# Editing a minibinder against a Paenibacillus YugN-like protein

The target is a YugN-like family protein from Paenibacillus, or possibly one domain of it.

Target sequence: MILENTGLNGLKSDLSYLDESAEKVGFIRWQWEYYRATYDYKIESNDNEYFLRINTRAIEGKLERPDTVLEVEAVYIGRATFPHGLEYESEIPAFVQKTANLKLTELKQLLEA

Starting binder: GKMEKLKEVMEKFFDNPGDAENKEKLTKLLNSIDMKKLSPREKYIVIQMIDVAMVASALAELKGDGSPEVKKEEKELKKMQKKVKKEMEKLLQ

All structures and binding effects here are computed predictions, so experiments might show something different.

## 1. Met80→Glu

Met80→Glu, in binder helix 4, leaves predicted binding essentially unchanged. Methionine rests against target Phe82, whereas glutamate only grazes target Leu86, so that hydrophobic contact appears dispensable. The starting binder remains the working design.

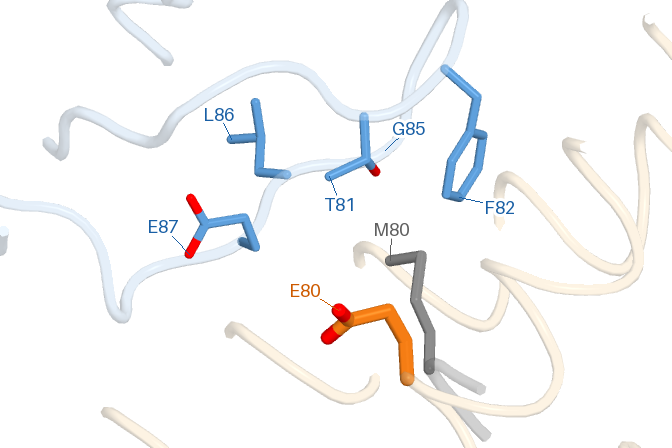
Met80→Glu near target Phe82 and Leu86, with the old side chain gray, the new one orange and target residues blue. In every panel, a dashed line is a polar contact in that particular model; only those that persist from model to model count as bonds in the text.

## 2. Ile50→Leu/Asp51→Gly

The helix 3 pair Ile50→Leu/Asp51→Gly is predicted to be tolerated, without a gain. Binder position 50 shifts from target Arg36 to Trp32. Glycine gives up the aspartate's salt bridge to target Arg53 and its hydrogen bonds to target Tyr76 and Tyr88. Those bonds may do little more than repay the cost of burying a charge, or the leucine may compensate. Neither edit is kept.

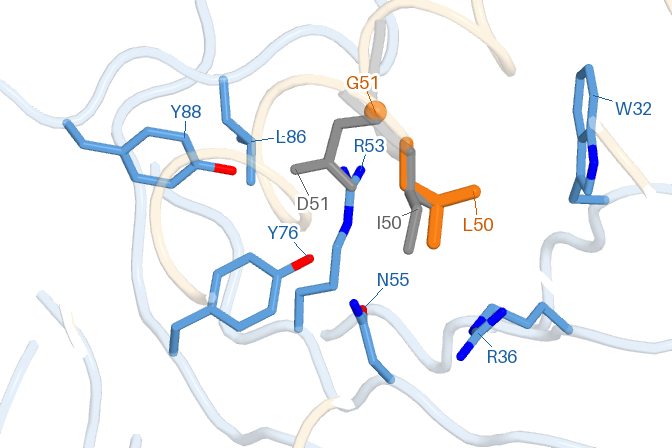
Ile50→Leu/Asp51→Gly among target Trp32, Arg36, Arg53, Tyr76 and Tyr88.

## 3. Pro40→Met

Pro40→Met, in helix 3, is predicted to improve binding. Proline has no lasting contact with the target, while the longer, flexible methionine reaches target Ile2 and Glu4. Binder Tyr44 also gains a hydrogen bond to the backbone of target Ile2, although binder Asp51 loses its bond to target Tyr76. Better coverage of the target's N-terminal segment plausibly explains the gain, and Met40 joins the working design.

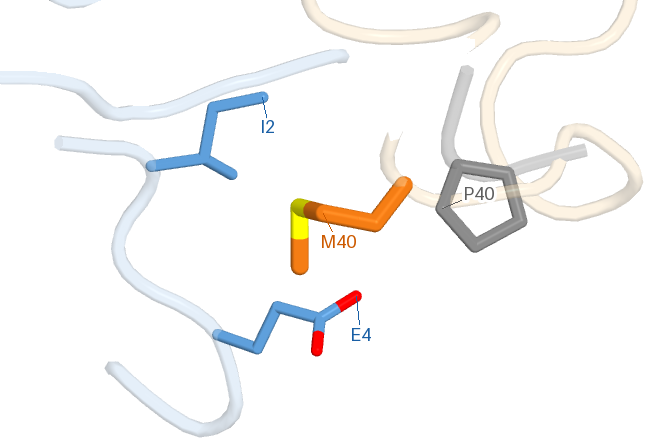
Pro40→Met beside target Ile2 and Glu4.

## 4. Lys36→Ser/Ile47→Tyr

The Lys36→Ser/Ile47→Tyr mutant is inferior by the score and is dropped. Serine removes the binder loop's salt bridge to target Glu71. In helix 3, tyrosine keeps the isoleucine's contacts with target Ile2 and Tyr76 but trades Tyr88 for Ala74. Either the lost charge pair or the bulkier ring could be responsible.

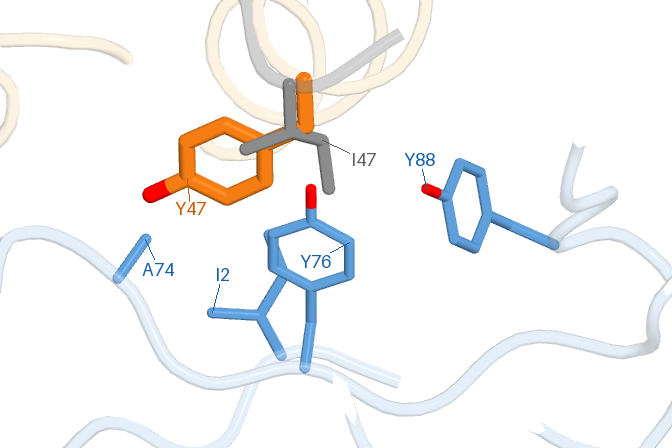
Ile47→Tyr among target Ile2, Ala74, Tyr76 and Tyr88.

## 5. Tyr44→Leu/Glu73→His

With Tyr44→Leu/Glu73→His, predicted binding is reduced. Leucine, in helix 3, still meets target Ile2 and Tyr88, but lacks the tyrosine's contact with target Met1 and its hydrogen bond to the Ile2 backbone. Histidine, in helix 4, lies against target Pro83 as glutamate does. The contacts point toward the missing tyrosine, though this pair cannot establish that. Both edits are discarded.

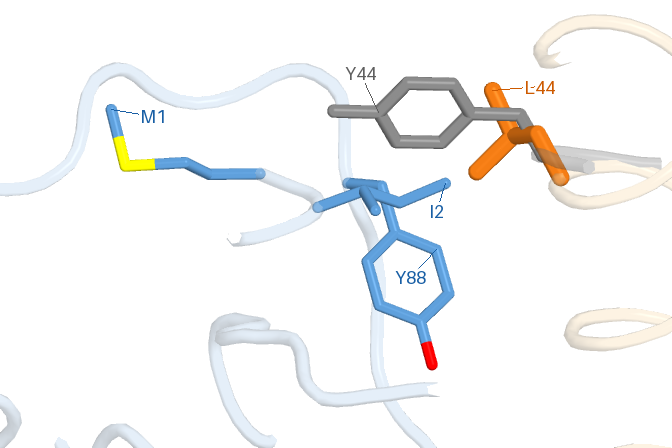
Tyr44→Leu with target Met1, Ile2 and Tyr88.

## 6. Lys43→Phe

Lys43→Phe, in helix 3, is predicted to destabilize the complex. The ring reaches target Ile2 and Ala74 at the expense of a salt bridge to target Glu4. Binder Met40 also loses touch with Glu4, and binder Ile47 with Ile2. The added hydrophobic surface seems a poor exchange for a charge pair and its neighbors' packing, so Lys43 stays.

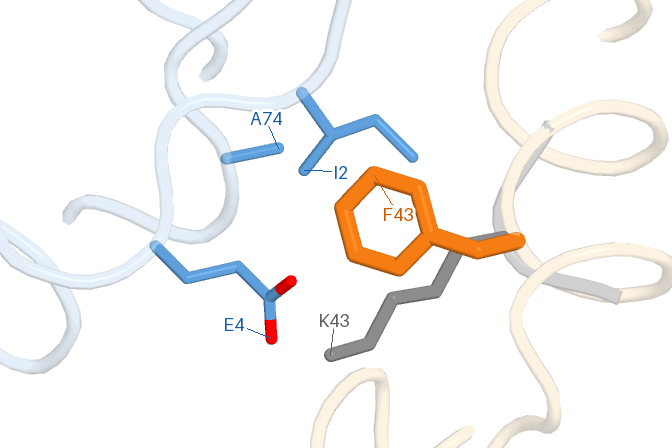
Lys43→Phe near target Ile2, Glu4 and Ala74.

## 7. Glu73→Ala

Glu73→Ala on the binder is about level by the score and is not adopted. Alanine touches target Phe82 instead of Pro83, while binder contacts around target Trp32 reshuffle. In this background, the carboxylate appears unnecessary.

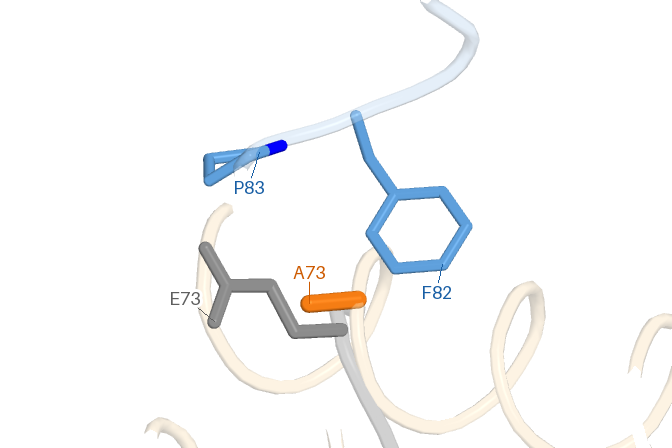
Binder Glu73→Ala beside target Phe82 and Pro83.

## 8. Lys72→Ala

Lys72→Ala, in helix 4, is predicted to be advantageous. Lysine has no stable partner on the target, whereas alanine sits against target Phe82 and Pro83. Binder Glu76 also gains contact with target Gly85, though binder Lys36 loses its salt bridge to target Glu71. A small nonpolar side chain probably lets the helix settle against this hydrophobic stretch of loop. Ala72 is carried forward with Met40.

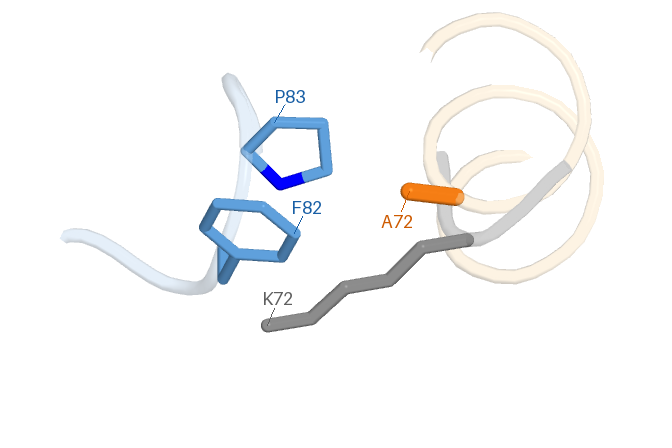
Lys72→Ala beside target Phe82 and Pro83.

## 9. Glu73→Lys

Glu73→Lys on the binder is predicted to impair binding. In the current working design, this glutamate touches target Pro83 and hydrogen-bonds to target His84. Lysine holds neither, and binder Ala72 and Glu76 lose some of their contact with the same loop. Since alanine is tolerated in the earlier background, the trouble may lie more in the long, positive side chain than in the missing acid. Glutamate stays.

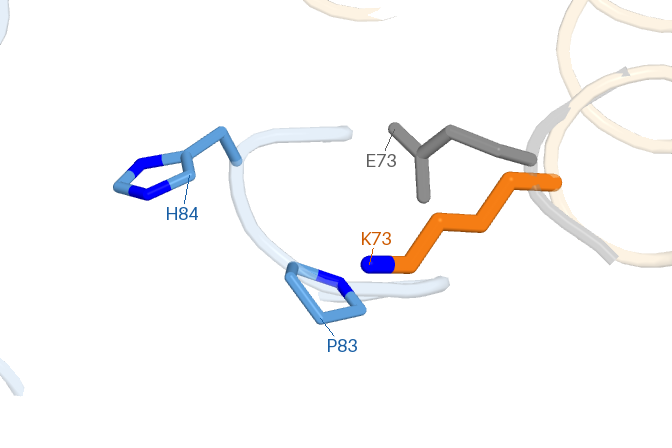
Binder Glu73→Lys with target Pro83 and His84.

## 10. Leu26→Phe/Lys83→Arg

The Leu26→Phe/Lys83→Arg mutant is superior by the score and becomes the working design. The edited residues' contacts do not explain why. In helix 2, phenylalanine loses the leucine's contact with target Trp32. In helix 4, arginine gives up the lysine's salt bridge to target Glu89 and merely skims that region.

The benefit may be indirect: binder Asn31 gains a hydrogen bond to target Glu33, binder Met35 reaches target Ala74, and binder Lys36 regains its salt bridge, although binder Lys23 loses one with Glu33. Neither edit can be credited alone.

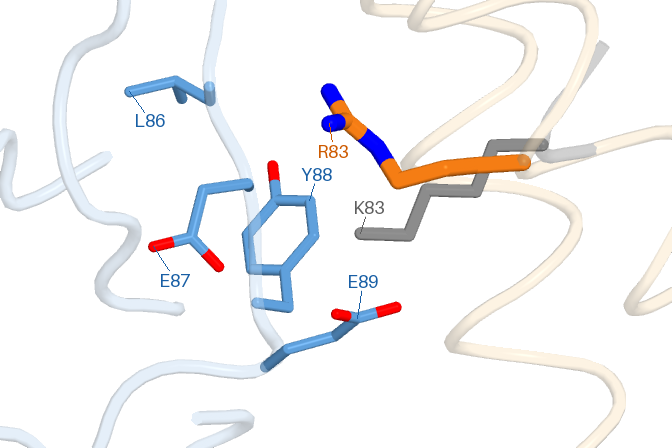
Lys83→Arg near target Leu86, Glu87, Tyr88 and Glu89.

## 11. Glu76→Ala

Glu76→Ala, in helix 4, is predicted to be damaging and is not kept. Glutamate hydrogen-bonds to target Thr81 and lies along target Phe82, Pro83 and Gly85. Alanine cannot form that bond and hardly reaches the loop, and binder Ala72 loses contact with Pro83. The glutamate likely helps hold the helix against this loop.

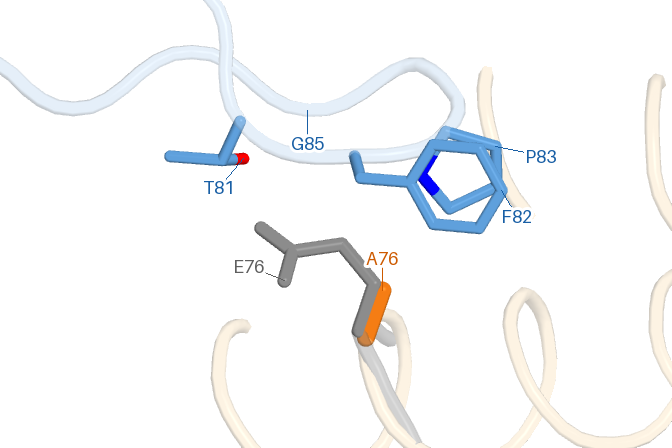
Glu76→Ala with target Thr81, Phe82, Pro83 and Gly85.

## 12. Arg83→Ala

After Arg83→Ala, predicted binding is about the same. The arginine's faint contacts with target Leu86, Glu87 and Glu89 disappear at no apparent cost. This suggests that the gain in mutant 10 does not depend on the arginine side chain, although the working design retains it.

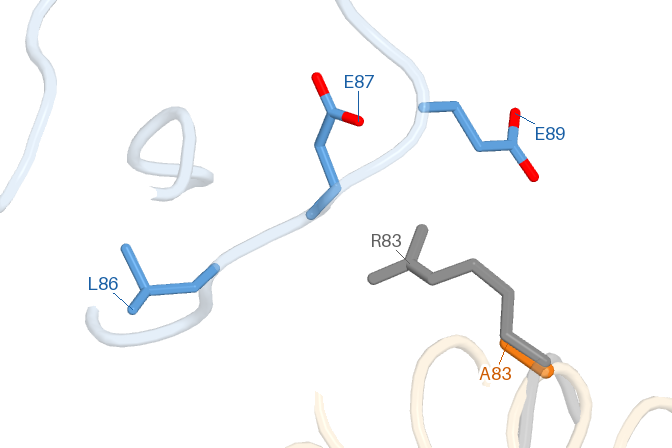
Arg83→Ala near target Leu86, Glu87 and Glu89.

## 13. Gln48→Arg/Arg83→Lys

Gln48→Arg/Arg83→Lys is predicted to be neutral. Arg48, in binder helix 3, preserves the glutamine's contact with target Tyr88, and both new side chains form salt bridges to target Glu89. Competition from water often leaves such pairs with little net benefit, which may be the case here. Neither edit is adopted.

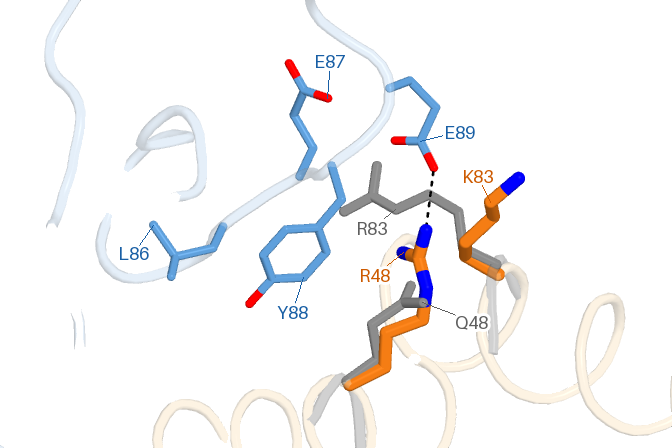
Gln48→Arg/Arg83→Lys around target Tyr88 and Glu89.

## 14. Ala53→Ile

Ala53→Ile, in helix 3, is predicted to be tolerated but brings no advantage. Alanine nestles against target Trp32, while the larger, branched isoleucine only brushes target Glu33. Elsewhere, binder Glu24 gains a hydrogen bond to target Tyr35 and binder Asn31 loses one to Glu33. Gains and losses may cancel, and Ala53 stays.

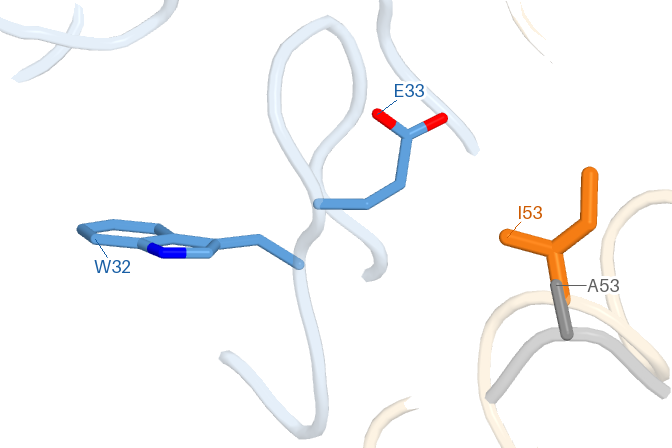
Ala53→Ile beside target Trp32 and Glu33.

## 15. Met35→His

Met35→His, in the binder loop after helix 2, makes no clear difference to predicted binding. Histidine keeps contact with target Glu73 but not target Ala74, so the methionine's reach to Ala74 seems nonessential. The working design is unchanged.

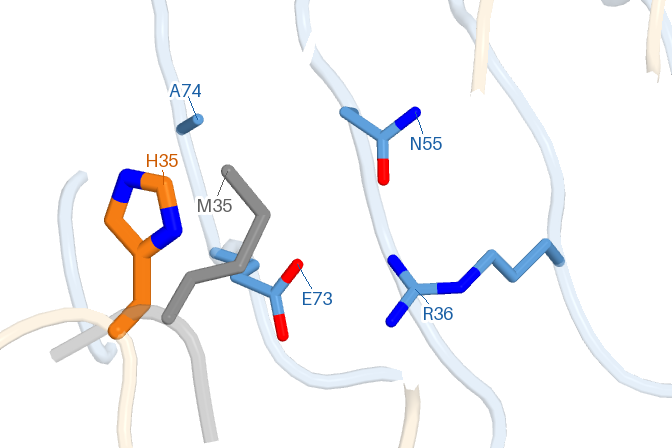
Met35→His among target Arg36, Asn55, Glu73 and Ala74.

## 16. Ile47→Leu

The Ile47→Leu mutant roughly ties with the working design by the score and is not adopted. Like the tyrosine in mutant 4, leucine touches target Ile2, Ala74 and Tyr76 and lets go of target Tyr88. That shift alone is therefore unlikely to explain the earlier setback, leaving tyrosine's size or polarity, or the accompanying serine, as candidates.

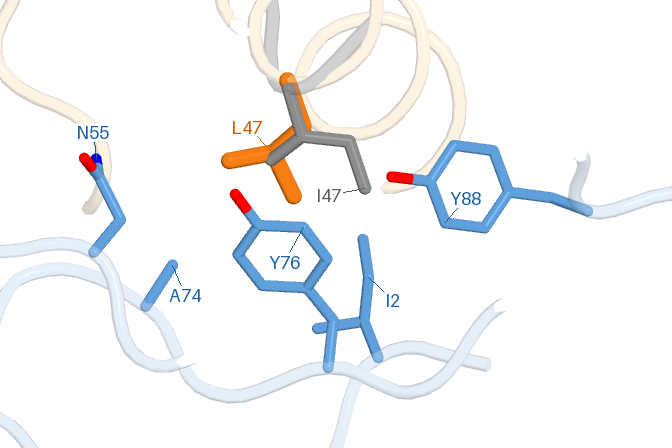
Ile47→Leu among target Ile2, Ala74, Tyr76 and Tyr88.

## 17. Glu76→Leu

Glu76→Leu is predicted to impair binding severely and is rejected. Leucine touches target Thr81 without the hydrogen bond and loses target Phe82, Pro83 and Gly85. Binder Ala72 also parts from Pro83, and binder Glu73 from target His84. Both nonpolar replacements thus fare worse than glutamate, and leucine's branched bulk may additionally push its neighbors off the loop.

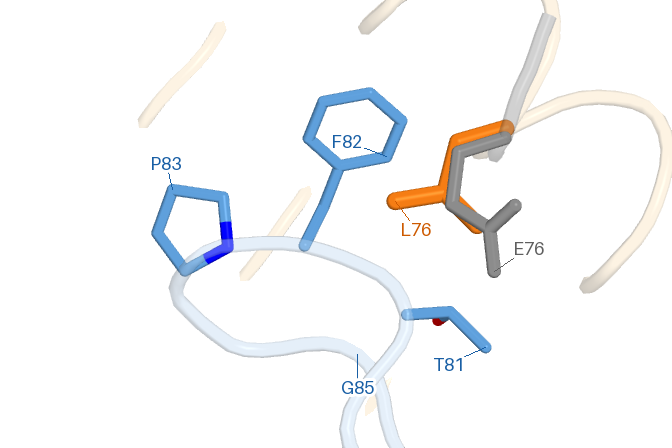
Glu76→Leu with target Thr81, Phe82, Pro83 and Gly85.

## The final design and what the predictions favor

The best design is mutant 10, which carries Leu26→Phe/Pro40→Met/Lys72→Ala/Lys83→Arg. It is far superior to the starting binder by the score, and its interface is predicted with confidence.

Final binder: GKMEKLKEVMEKFFDNPGDAENKEKFTKLLNSIDMKKLSMREKYIVIQMIDVAMVASALAELKGDGSPEVKAEEKELKKMQKRVKKEMEKLLQ

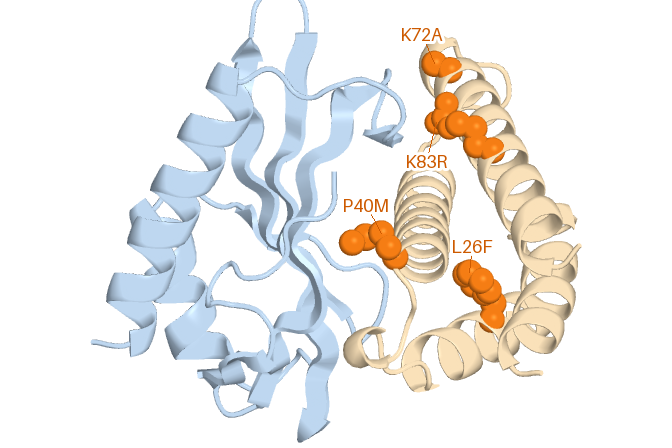
The final complex, with the target pale blue, the binder pale orange and side chains that differ from the start as orange spheres.

At the target's N-terminal segment, the predictions favor a long nonpolar side chain at binder position 40 and a positive Lys43 facing target Glu4. They also support keeping binder Tyr44, though that evidence comes from a paired edit. Either isoleucine or leucine suits binder position 47.

Along the target loop around Phe82, they favor a small Ala72 on the binder and, especially, a hydrogen-bonding Glu76. Between these regions, binder Ala53, Met54 and Ser57 meet target Trp32 in the model, although the last two are untested.

The predictions argue against phenylalanine at binder position 43, lysine at 73, and alanine or leucine at 76. Binder positions 35, 53, 80 and 83 appear more forgiving, and extra salt bridges to target Glu89 bring no predicted gain.